# A nanobody against a DUF3846 domain-containing protein from Faecalibacillus

The target sequence: MKILIKHPETKPEELEILKLDLQNLSALLECWDIEVIKRPPFDELDIIILADGDGKLRDKQYNFEMWHGGIDKTVLVGTVLFVGINKQDQWIGLSNEQINFVKESFK

The starting nanobody, numbered sequentially rather than by an antibody scheme: QVQLQESGGGLVQAGGSLRLSCVASGRISSSWAMVWFRQAPGKERKFVAAIQNSNTNYAESVKGRFTISRDNAKNTVHLQMNSLKPEDTAVYYCHSINFGPYRKYWGKGTQVTVSS

Computed backbone of the complex, before any changes:
Amino acid sequence: MKILIKHPETKPEELEILKLDLQNLSALLECWDIEVIKRPPFDELDIIILADGDGKLRDKQYNFEMWHGGIDKTVLVGTVLFVGINKQDQWIGLSNEQINFVKESFK
Amino acid sequence: QVQLQESGGGLVQAGGSLRLSCVASGRISSSWAMVWFRQAPGKERKFVAAIQNSNTNYAESVKGRFTISRDNAKNTVHLQMNSLKPEDTAVYYCHSINFGPYRKYWGKGTQVTVSS
Repeated sequence: MKILIKHPETKPEELEILKLDLQNLSALLECWDIEVIKRPPFDELDIIILADGDGKLRDKQYNFEMWHGGIDKTVLVGTVLFVGINKQDQWIGLSNEQINFVKESFK
Repeated sequence: QVQLQESGGGLVQAGGSLRLSCVASGRISSSWAMVWFRQAPGKERKFVAAIQNSNTNYAESVKGRFTISRDNAKNTVHLQMNSLKPEDTAVYYCHSINFGPYRKYWGKGTQVTVSS
């Protein structure tokens, strides 16, 4: 399945992965406590963000932020993943449309 | 909703052994990831060991001394800790993660104290 990986100071890159299990995700995210961020605009397109649940406590490098109006923002640190989600709340690969949306968001 | 309860901690002399258990109150399957973390006073919580299905992973500092195992019939995960050292002194936490639908839980921890 195809997903996107984004490191700090880089653009999102396509990544082919066999399955989304703890071993693969922990290697990519460099953590053993995984957090799911389900926020606009990405969640409106069935895209979720996976990140290190302890990244801020470990002083990981700033990656990006999402603004939700006023002072409401989500700050992401360290490496993150963009994955798709289906109507059964299963984590799946991204479509070409979803990939294009994420890449355009970081141009 | 799943609740996790650790047990088996205590005081032990260096070179000794302890067996920790983590019992889940709700139904979990072998596909749920089960992870042990530990936290020494004033330090960050650190990874110890993980099990998901038949796959196990260990922190370098515990390889060859600690063994994680799972008894799915009893909803229990164990951490066998051998050749204990004073630097293994910490509160040990059980953590569970399911990836579809996403669910994660933390136990309240069990104290392990290794005296020299």

All structures and effects here were predicted by computation, and real binding may differ.

## 1. p.Gln52Ser and p.Phe99Asn

We begin with p.Gln52Ser in the nanobody's CDR2 and p.Phe99Asn in its CDR3. Predicted affinity was far lower, and the starting sequence remained the working design.

Gln52 had hydrogen-bonded to the backbone of target Leu22, while Phe99 lay against target Asp21, Leu22, Leu25, Ile34 and Trp91. Serine has less reach, and asparagine is a poor match for a mostly hydrophobic patch. The variant could not be placed reliably on the target, and either mutation could have been responsible.

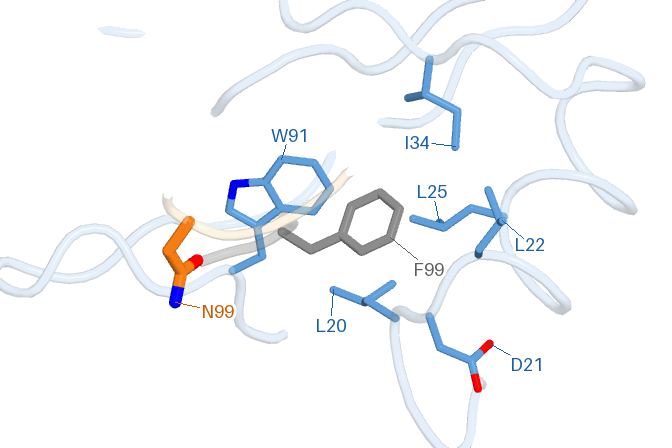
Here p.Phe99Asn is laid onto the earlier pose near target Leu22, Leu25, Ile34 and Trp91, with the old side chain gray, the new one orange and the target's residues blue. Each close-up shows one of several predicted models, with close polar atoms joined by dashes; the text follows the consensus of the predictions, so the two can differ.

## 2. p.Phe99Ile and p.Tyr102Asn

Two CDR3 mutations, p.Phe99Ile and p.Tyr102Asn, were together expected to hurt badly and were dropped.

Tyr102 had rested against target Val36 and Trp91 and made a hydrogen bond to the backbone of Ile34. No dependable binding arrangement emerged without the two rings. Isoleucine is still hydrophobic, but both replacements are smaller, so lost surface coverage was a plausible cause.

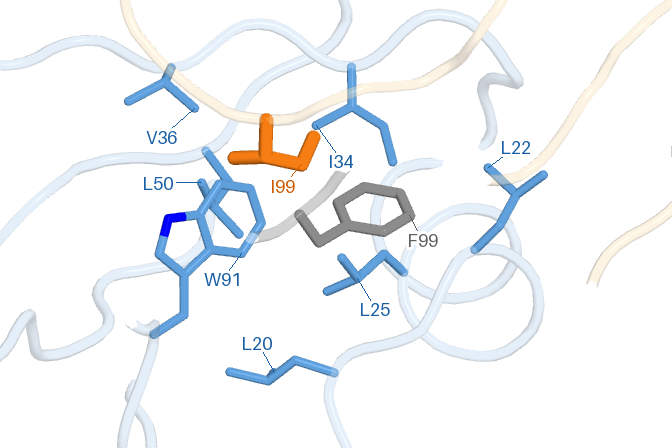
The p.Phe99Ile mutation is overlaid on the earlier pose, near target Leu22, Leu25, Ile34 and Trp91.

## 3. p.Ser54Thr and p.Tyr102Asn

The next variant paired p.Ser54Thr in CDR2 with p.Tyr102Asn. Predicted affinity fell steeply, and neither was kept.

Its position on the target was again uncertain. Ser54 had made no lasting contact, and threonine adds only a methyl group. That made the loss of the ring beside target Val36 and Trp91 the likelier cause, although p.Tyr102Asn had not been tested alone.

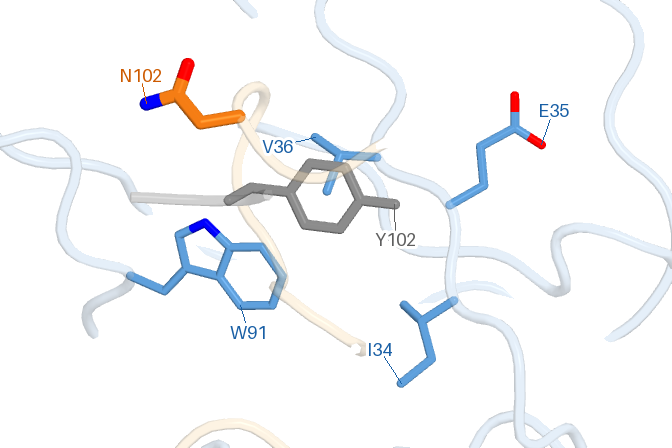
The p.Tyr102Asn mutation is superimposed on the earlier pose beside target Ile34, Glu35, Val36 and Trp91.

## 4. p.Thr56Ile

With p.Thr56Ile in CDR2, predicted affinity was essentially unchanged, and so the working design stayed as it was.

Neither threonine nor isoleucine touched the target consistently, so the added hydrophobic surface apparently had no partner. The neighboring Asn55 gained a packing contact with target Gln23, to no evident benefit.

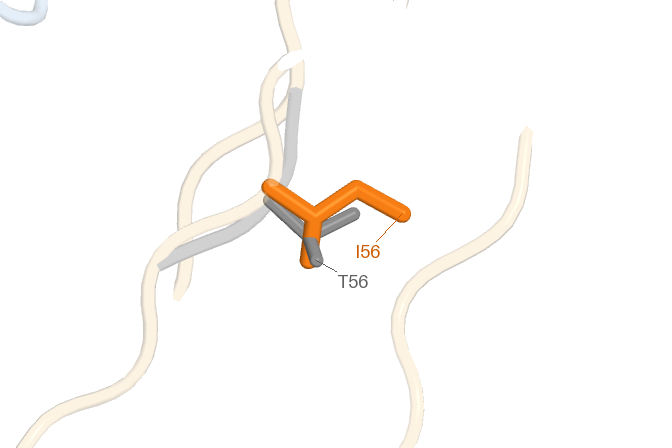
This view of p.Thr56Ile has no target residue close enough to be drawn.

## 5. p.Asn57Asp

Also in CDR2, p.Asn57Asp was expected to hurt and was set aside.

Both side chains lay against target Trp32. Elsewhere, the nanobody's Ile97 picked up target Leu22, but His95 lost its hydrogen bond to target Asp33, and Phe99 lost target Ile34. A negative charge may have been unwelcome against a tryptophan ring, though the local contact itself did not explain the decline.

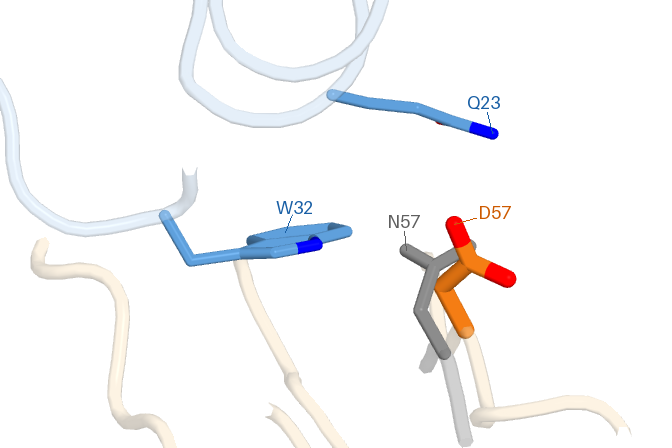
The p.Asn57Asp mutation is shown with target Gln23 and Trp32.

## 6. p.Phe99Met

Back in CDR3, p.Phe99Met lowered predicted affinity, so phenylalanine stayed.

Methionine still touched target Asp21, Leu22 and Trp91, but no longer Leu25 or Ile34. The nanobody's Ile97 gained target Leu22, while His95 lost its hydrogen bond to target Asp33. A slim, flexible chain seemed to fill this hydrophobic site less well than a broad ring.

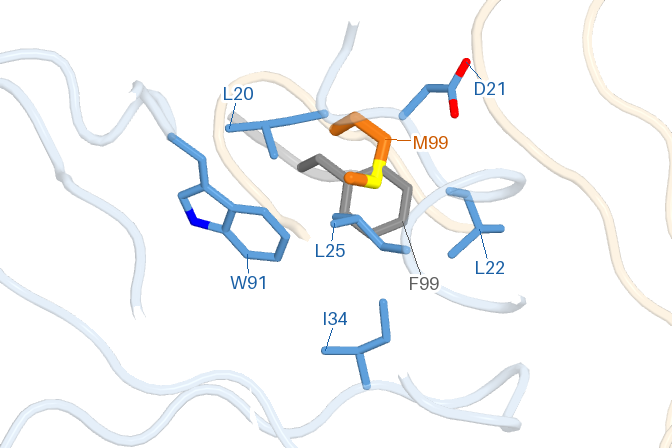
The p.Phe99Met mutation appears among target Asp21, Leu22, Leu25, Ile34 and Trp91.

## 7. p.Asn57Val and p.Lys104Arg

Combining p.Asn57Val in CDR2 with p.Lys104Arg in CDR3 gave a much lower predicted affinity, and both were discarded.

Asn57 had touched target Trp32, and Lys104 had formed a salt bridge with target Asp33. Arginine keeps the charge but has a bulkier tip, while valine replaces an amide with a hydrophobic branch. With no trustworthy model of the complex, we could not tell which mattered.

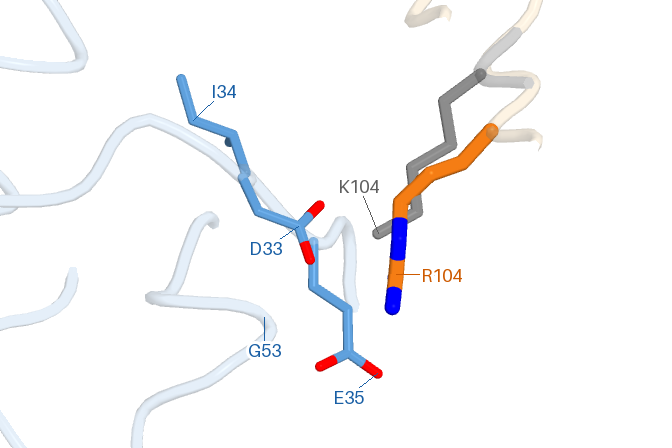
The p.Lys104Arg mutation is drawn with target Asp33, Ile34, Glu35 and Gly53.

## 8. p.Asn55Gly

The CDR2 mutation p.Asn55Gly was expected to weaken binding and was not retained.

Asn55 had hydrogen-bonded to Gln23, in a target helix. Glycine, with no side chain, made no persistent contact. The missing bond was the simplest explanation, though a more flexible loop might also have contributed.

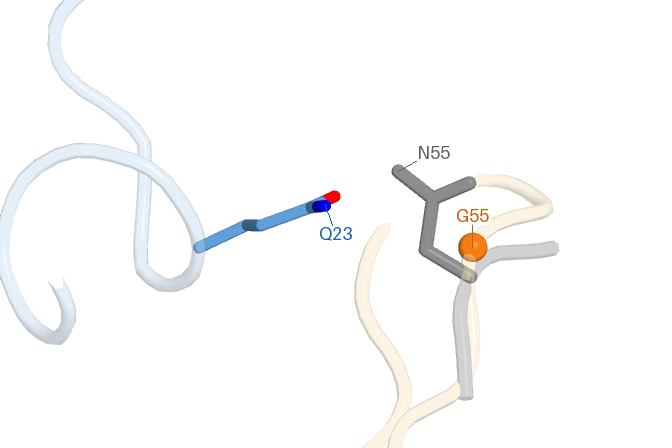
The p.Asn55Gly mutation is seen next to target Gln23.

## 9. p.Asn53Asp

For p.Asn53Asp, again in CDR2, predicted affinity was higher, and this variant became the working design.

Asparagine had no regular partner, whereas aspartate formed a salt bridge with Lys19 in a target loop. Unlike position 57, this site offered the acid a complementary charge, which probably explained the gain. The nanobody's Asn55 and Ile97 also settled against target Gln23 and Leu22, respectively. There were losses too: Phe99 let go of target Leu25 and Ile34, and framework Trp106 of target Asp33.

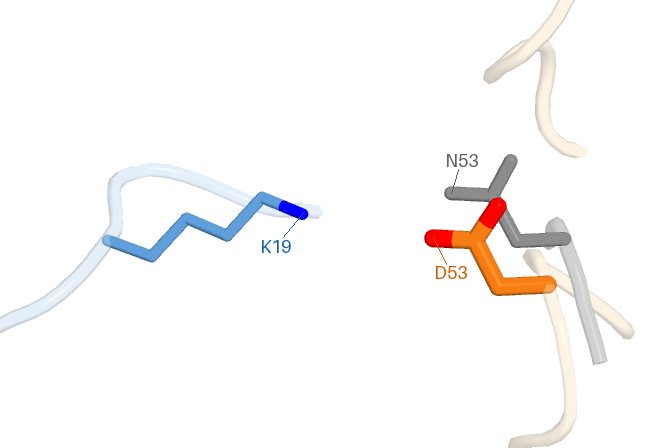
The p.Asn53Asp mutation is shown with target Lys19.

## 10. p.Pro101Leu

In CDR3, p.Pro101Leu was expected to hurt severely, and the working design kept its proline.

Pro101 had sat against Asp89 on a target strand, but the leucine variant found no convincing placement. Proline restricts the backbone, so it may have held the loop in a shape that presented its neighbors Phe99 and Tyr102 to the target.

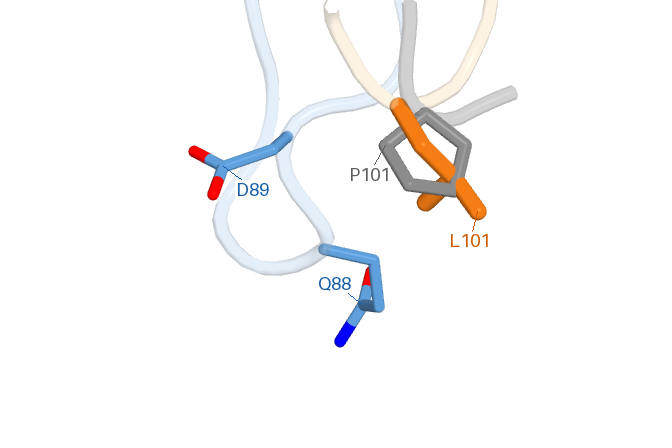
The p.Pro101Leu mutation appears beside target Gln88 and Asp89.

## 11. p.Ala50Ile and p.Tyr102Arg

Next came p.Ala50Ile in CDR2 together with p.Tyr102Arg. Predicted affinity dropped sharply, and neither was carried forward.

Ala50 had fitted against target Trp32, where isoleucine might be too bulky. Arginine brought a charge to the position facing the hydrophobic target residues Val36 and Trp91. The modelled complex was too uncertain to separate these possibilities.

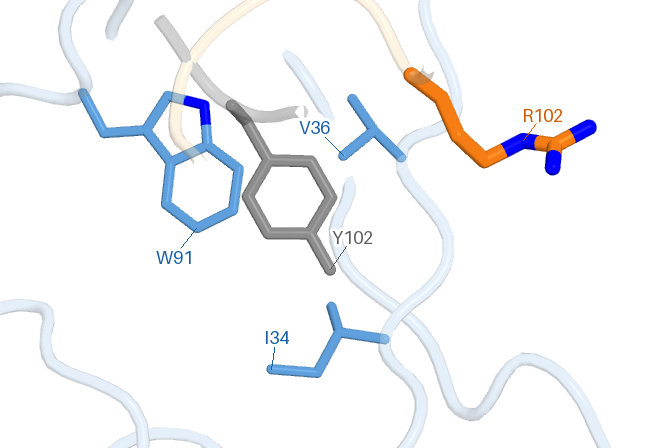
The p.Tyr102Arg mutation is laid onto the earlier pose near target Ile34, Val36 and Trp91.

## 12. p.His95Lys and p.Pro101Arg

The CDR3 pair p.His95Lys and p.Pro101Arg was expected to do considerable harm and was rejected.

In the working design, His95 only grazed target Asp33, and Pro101 touched target Asp89. Positive charges near those acids might sound attractive, yet no reliable arrangement resulted. Losing the proline could have been enough, so the effect of lysine remained unknown.

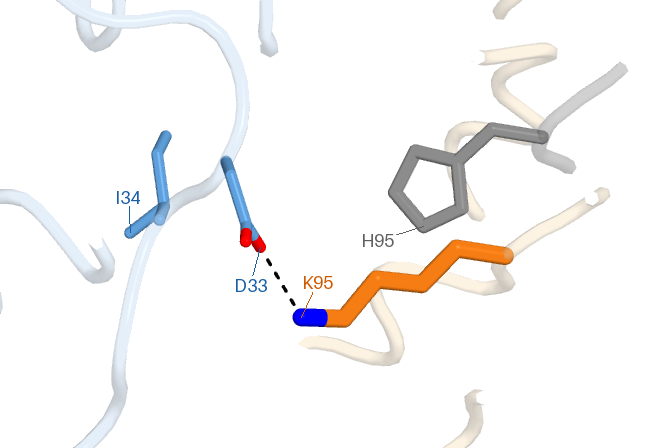
The p.His95Lys mutation is drawn with target Asp33 and Ile34.

## 13. p.Ile97Met

Predicted affinity rose with p.Ile97Met in CDR3, and the mutation joined Asp53 in the working design.

Isoleucine had touched target Leu22. Methionine kept that contact and reached Ile34 as well. Around it, the nanobody's His95 nestled against target Asp33, and Phe99 recovered target Leu25 and Ile34. The longer, unbranched chain apparently fitted the hydrophobic space better and helped seat the rest of the loop.

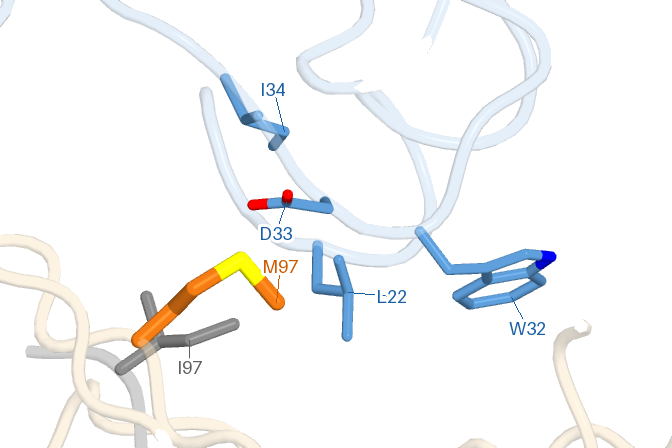
The p.Ile97Met mutation is seen among target Leu22, Trp32, Asp33 and Ile34.

## 14. p.Lys104Gln

The CDR3 mutation p.Lys104Gln left predicted affinity far lower, so lysine remained.

By now Lys104 formed salt bridges with target Asp33 and Glu35 and a hydrogen bond to the backbone of Ile34. Glutamine merely brushed Asp33 and Ile34. The nanobody's Asn55, His95 and Met97 also lost packing against target Gln23, Asp33 and Ile34, respectively. A neutral polar group seemed unable to replace the charge on this acidic strand.

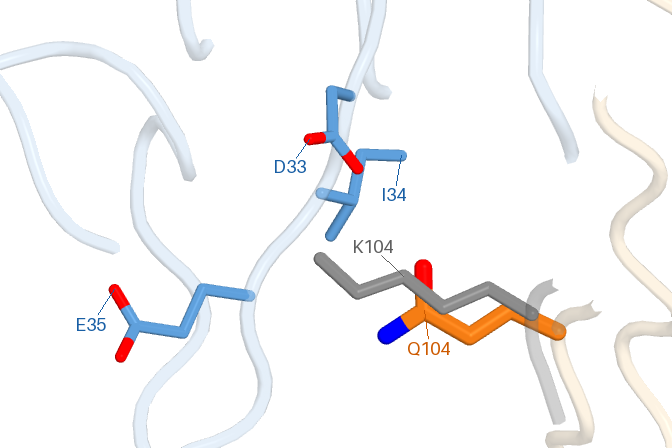
The p.Lys104Gln mutation is shown beside target Asp33, Ile34 and Glu35.

## 15. p.Met97Asn

At position 97, p.Met97Asn was expected to hurt greatly and was not adopted.

Methionine had spanned target Leu22 and Ile34, while asparagine held on to nothing. The nanobody's His95 and Trp106 also stopped pressing against target Asp33. Taken with the isoleucine result, this suggested that the site called for both hydrophobicity and reach.

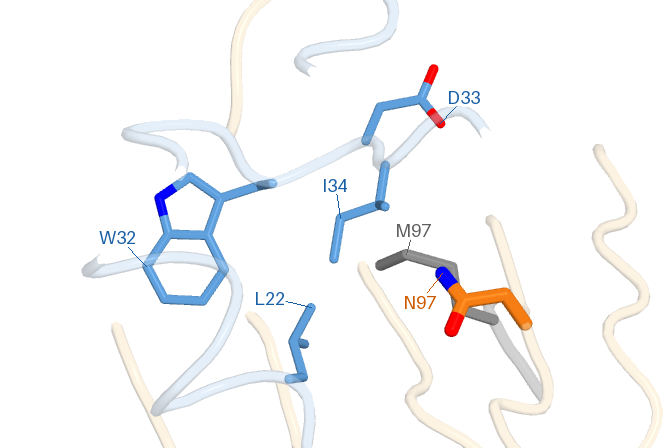
The p.Met97Asn mutation appears with target Leu22, Trp32, Asp33 and Ile34.

## 16. p.Pro101Tyr

With p.Pro101Tyr, predicted affinity was much lower, and the working design was unchanged.

Tyrosine traded proline's contact with target Asp89 for packing and a hydrogen bond with Gln90. The salt bridge from Asp53 to target Lys19, evidently not constant between models, also reappeared. However, the nanobody's Asn55, His95 and Met97 lost packing against target Gln23, Asp33 and Leu22, respectively. As with leucine, a change in loop shape may have been the cost.

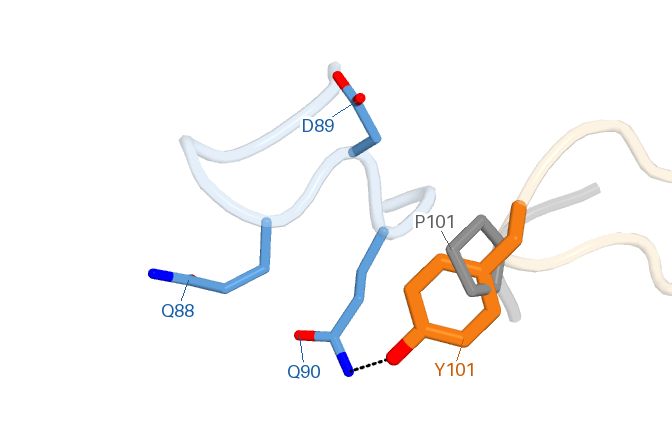
The p.Pro101Tyr mutation is drawn near target Gln88, Asp89 and Gln90.

## 17. p.Thr56Ile and p.Tyr102Phe

Together, p.Thr56Ile and p.Tyr102Phe were expected to help, and both entered the working design.

Position 56 still made no sustained contact. Phe102 kept the ring against target Ile34, Val36 and Trp91 but gave up the backbone hydrogen bond to Ile34, and Phe99 slipped off Ile34 too. These contacts did not explain the gain. Since p.Thr56Ile had been neutral earlier, a less polar ring may have suited the patch, but p.Tyr102Phe was not tested alone.

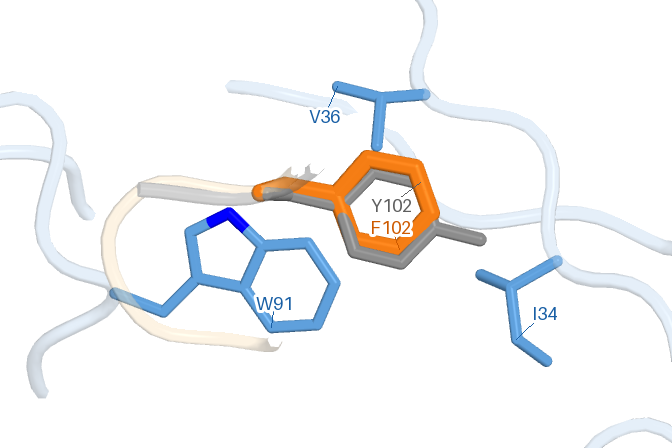
The p.Tyr102Phe mutation is shown with target Ile34, Val36 and Trp91.

## 18. p.Lys104Met

The mutation p.Lys104Met brought a large fall in predicted affinity and was discarded.

Methionine resembles lysine in length but has no charge. The salt bridges to target Asp33 and Glu35 and the backbone hydrogen bond disappeared, leaving a faint touch on Ile34. The nanobody's Phe99 regained target Ile34, but Phe102 lost it, and Asn55 and His95 lost packing against target Gln23 and Asp33. Like glutamine, methionine pointed to the charge as the missing ingredient.

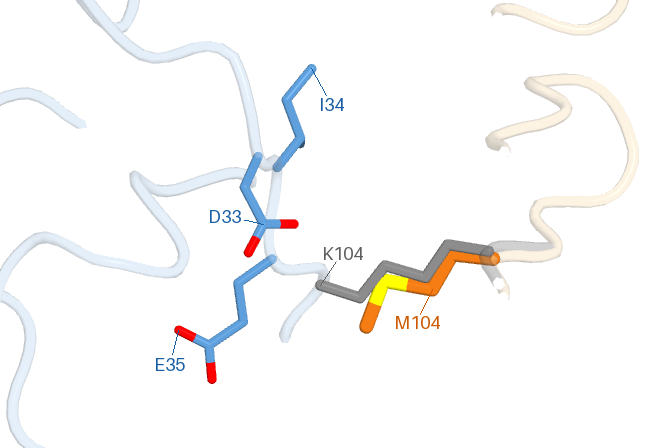
The p.Lys104Met mutation is seen beside target Asp33, Ile34 and Glu35.

## What this target wants from a binder

The best design was variant 17, carrying p.Asn53Asp, p.Thr56Ile, p.Ile97Met and p.Tyr102Phe. Its interface was modelled with confidence, and its predicted affinity was far higher than at the start.

Its sequence: QVQLQESGGGLVQAGGSLRLSCVASGRISSSWAMVWFRQAPGKERKFVAAIQDSNINYAESVKGRFTISRDNAKNTVHLQMNSLKPEDTAVYYCHSMNFGPFRKYWGKGTQVTVSS

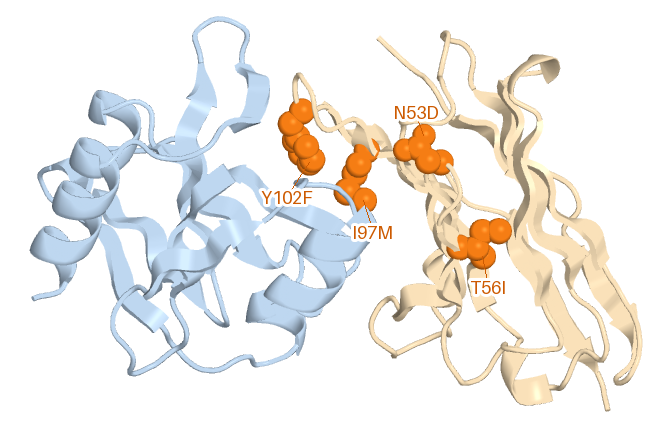
The whole final complex is shown with the target pale blue, the nanobody pale orange and the side chains that differ from the start as orange spheres.

So what did the predictions favor? In CDR3, they favored hydrophobic cover for target Leu22, Leu25, Ile34, Val36 and Trp91, supplied by a long methionine at 97 and aromatic rings at 99 and 102. They also favored proline at 101, probably for loop shape, and lysine at 104 for target Asp33 and Glu35.

In CDR2, they favored an acid at 53 opposite target Lys19, and asparagines at 55 and 57 near target Gln23 and Trp32. Gln52, Ala50 and CDR3's His95 also made contacts, but were never changed alone. Neither were the remaining contacts, which included framework Phe37 and Phe47 on target Trp32, and Glu44 and Arg45 paired with target Arg58 and Asp54.

The predictions argued against removing the charge at 104, replacing Pro101, putting an acid at 57 or a glycine at 55, and bringing small or polar side chains to the target's hydrophobic patch.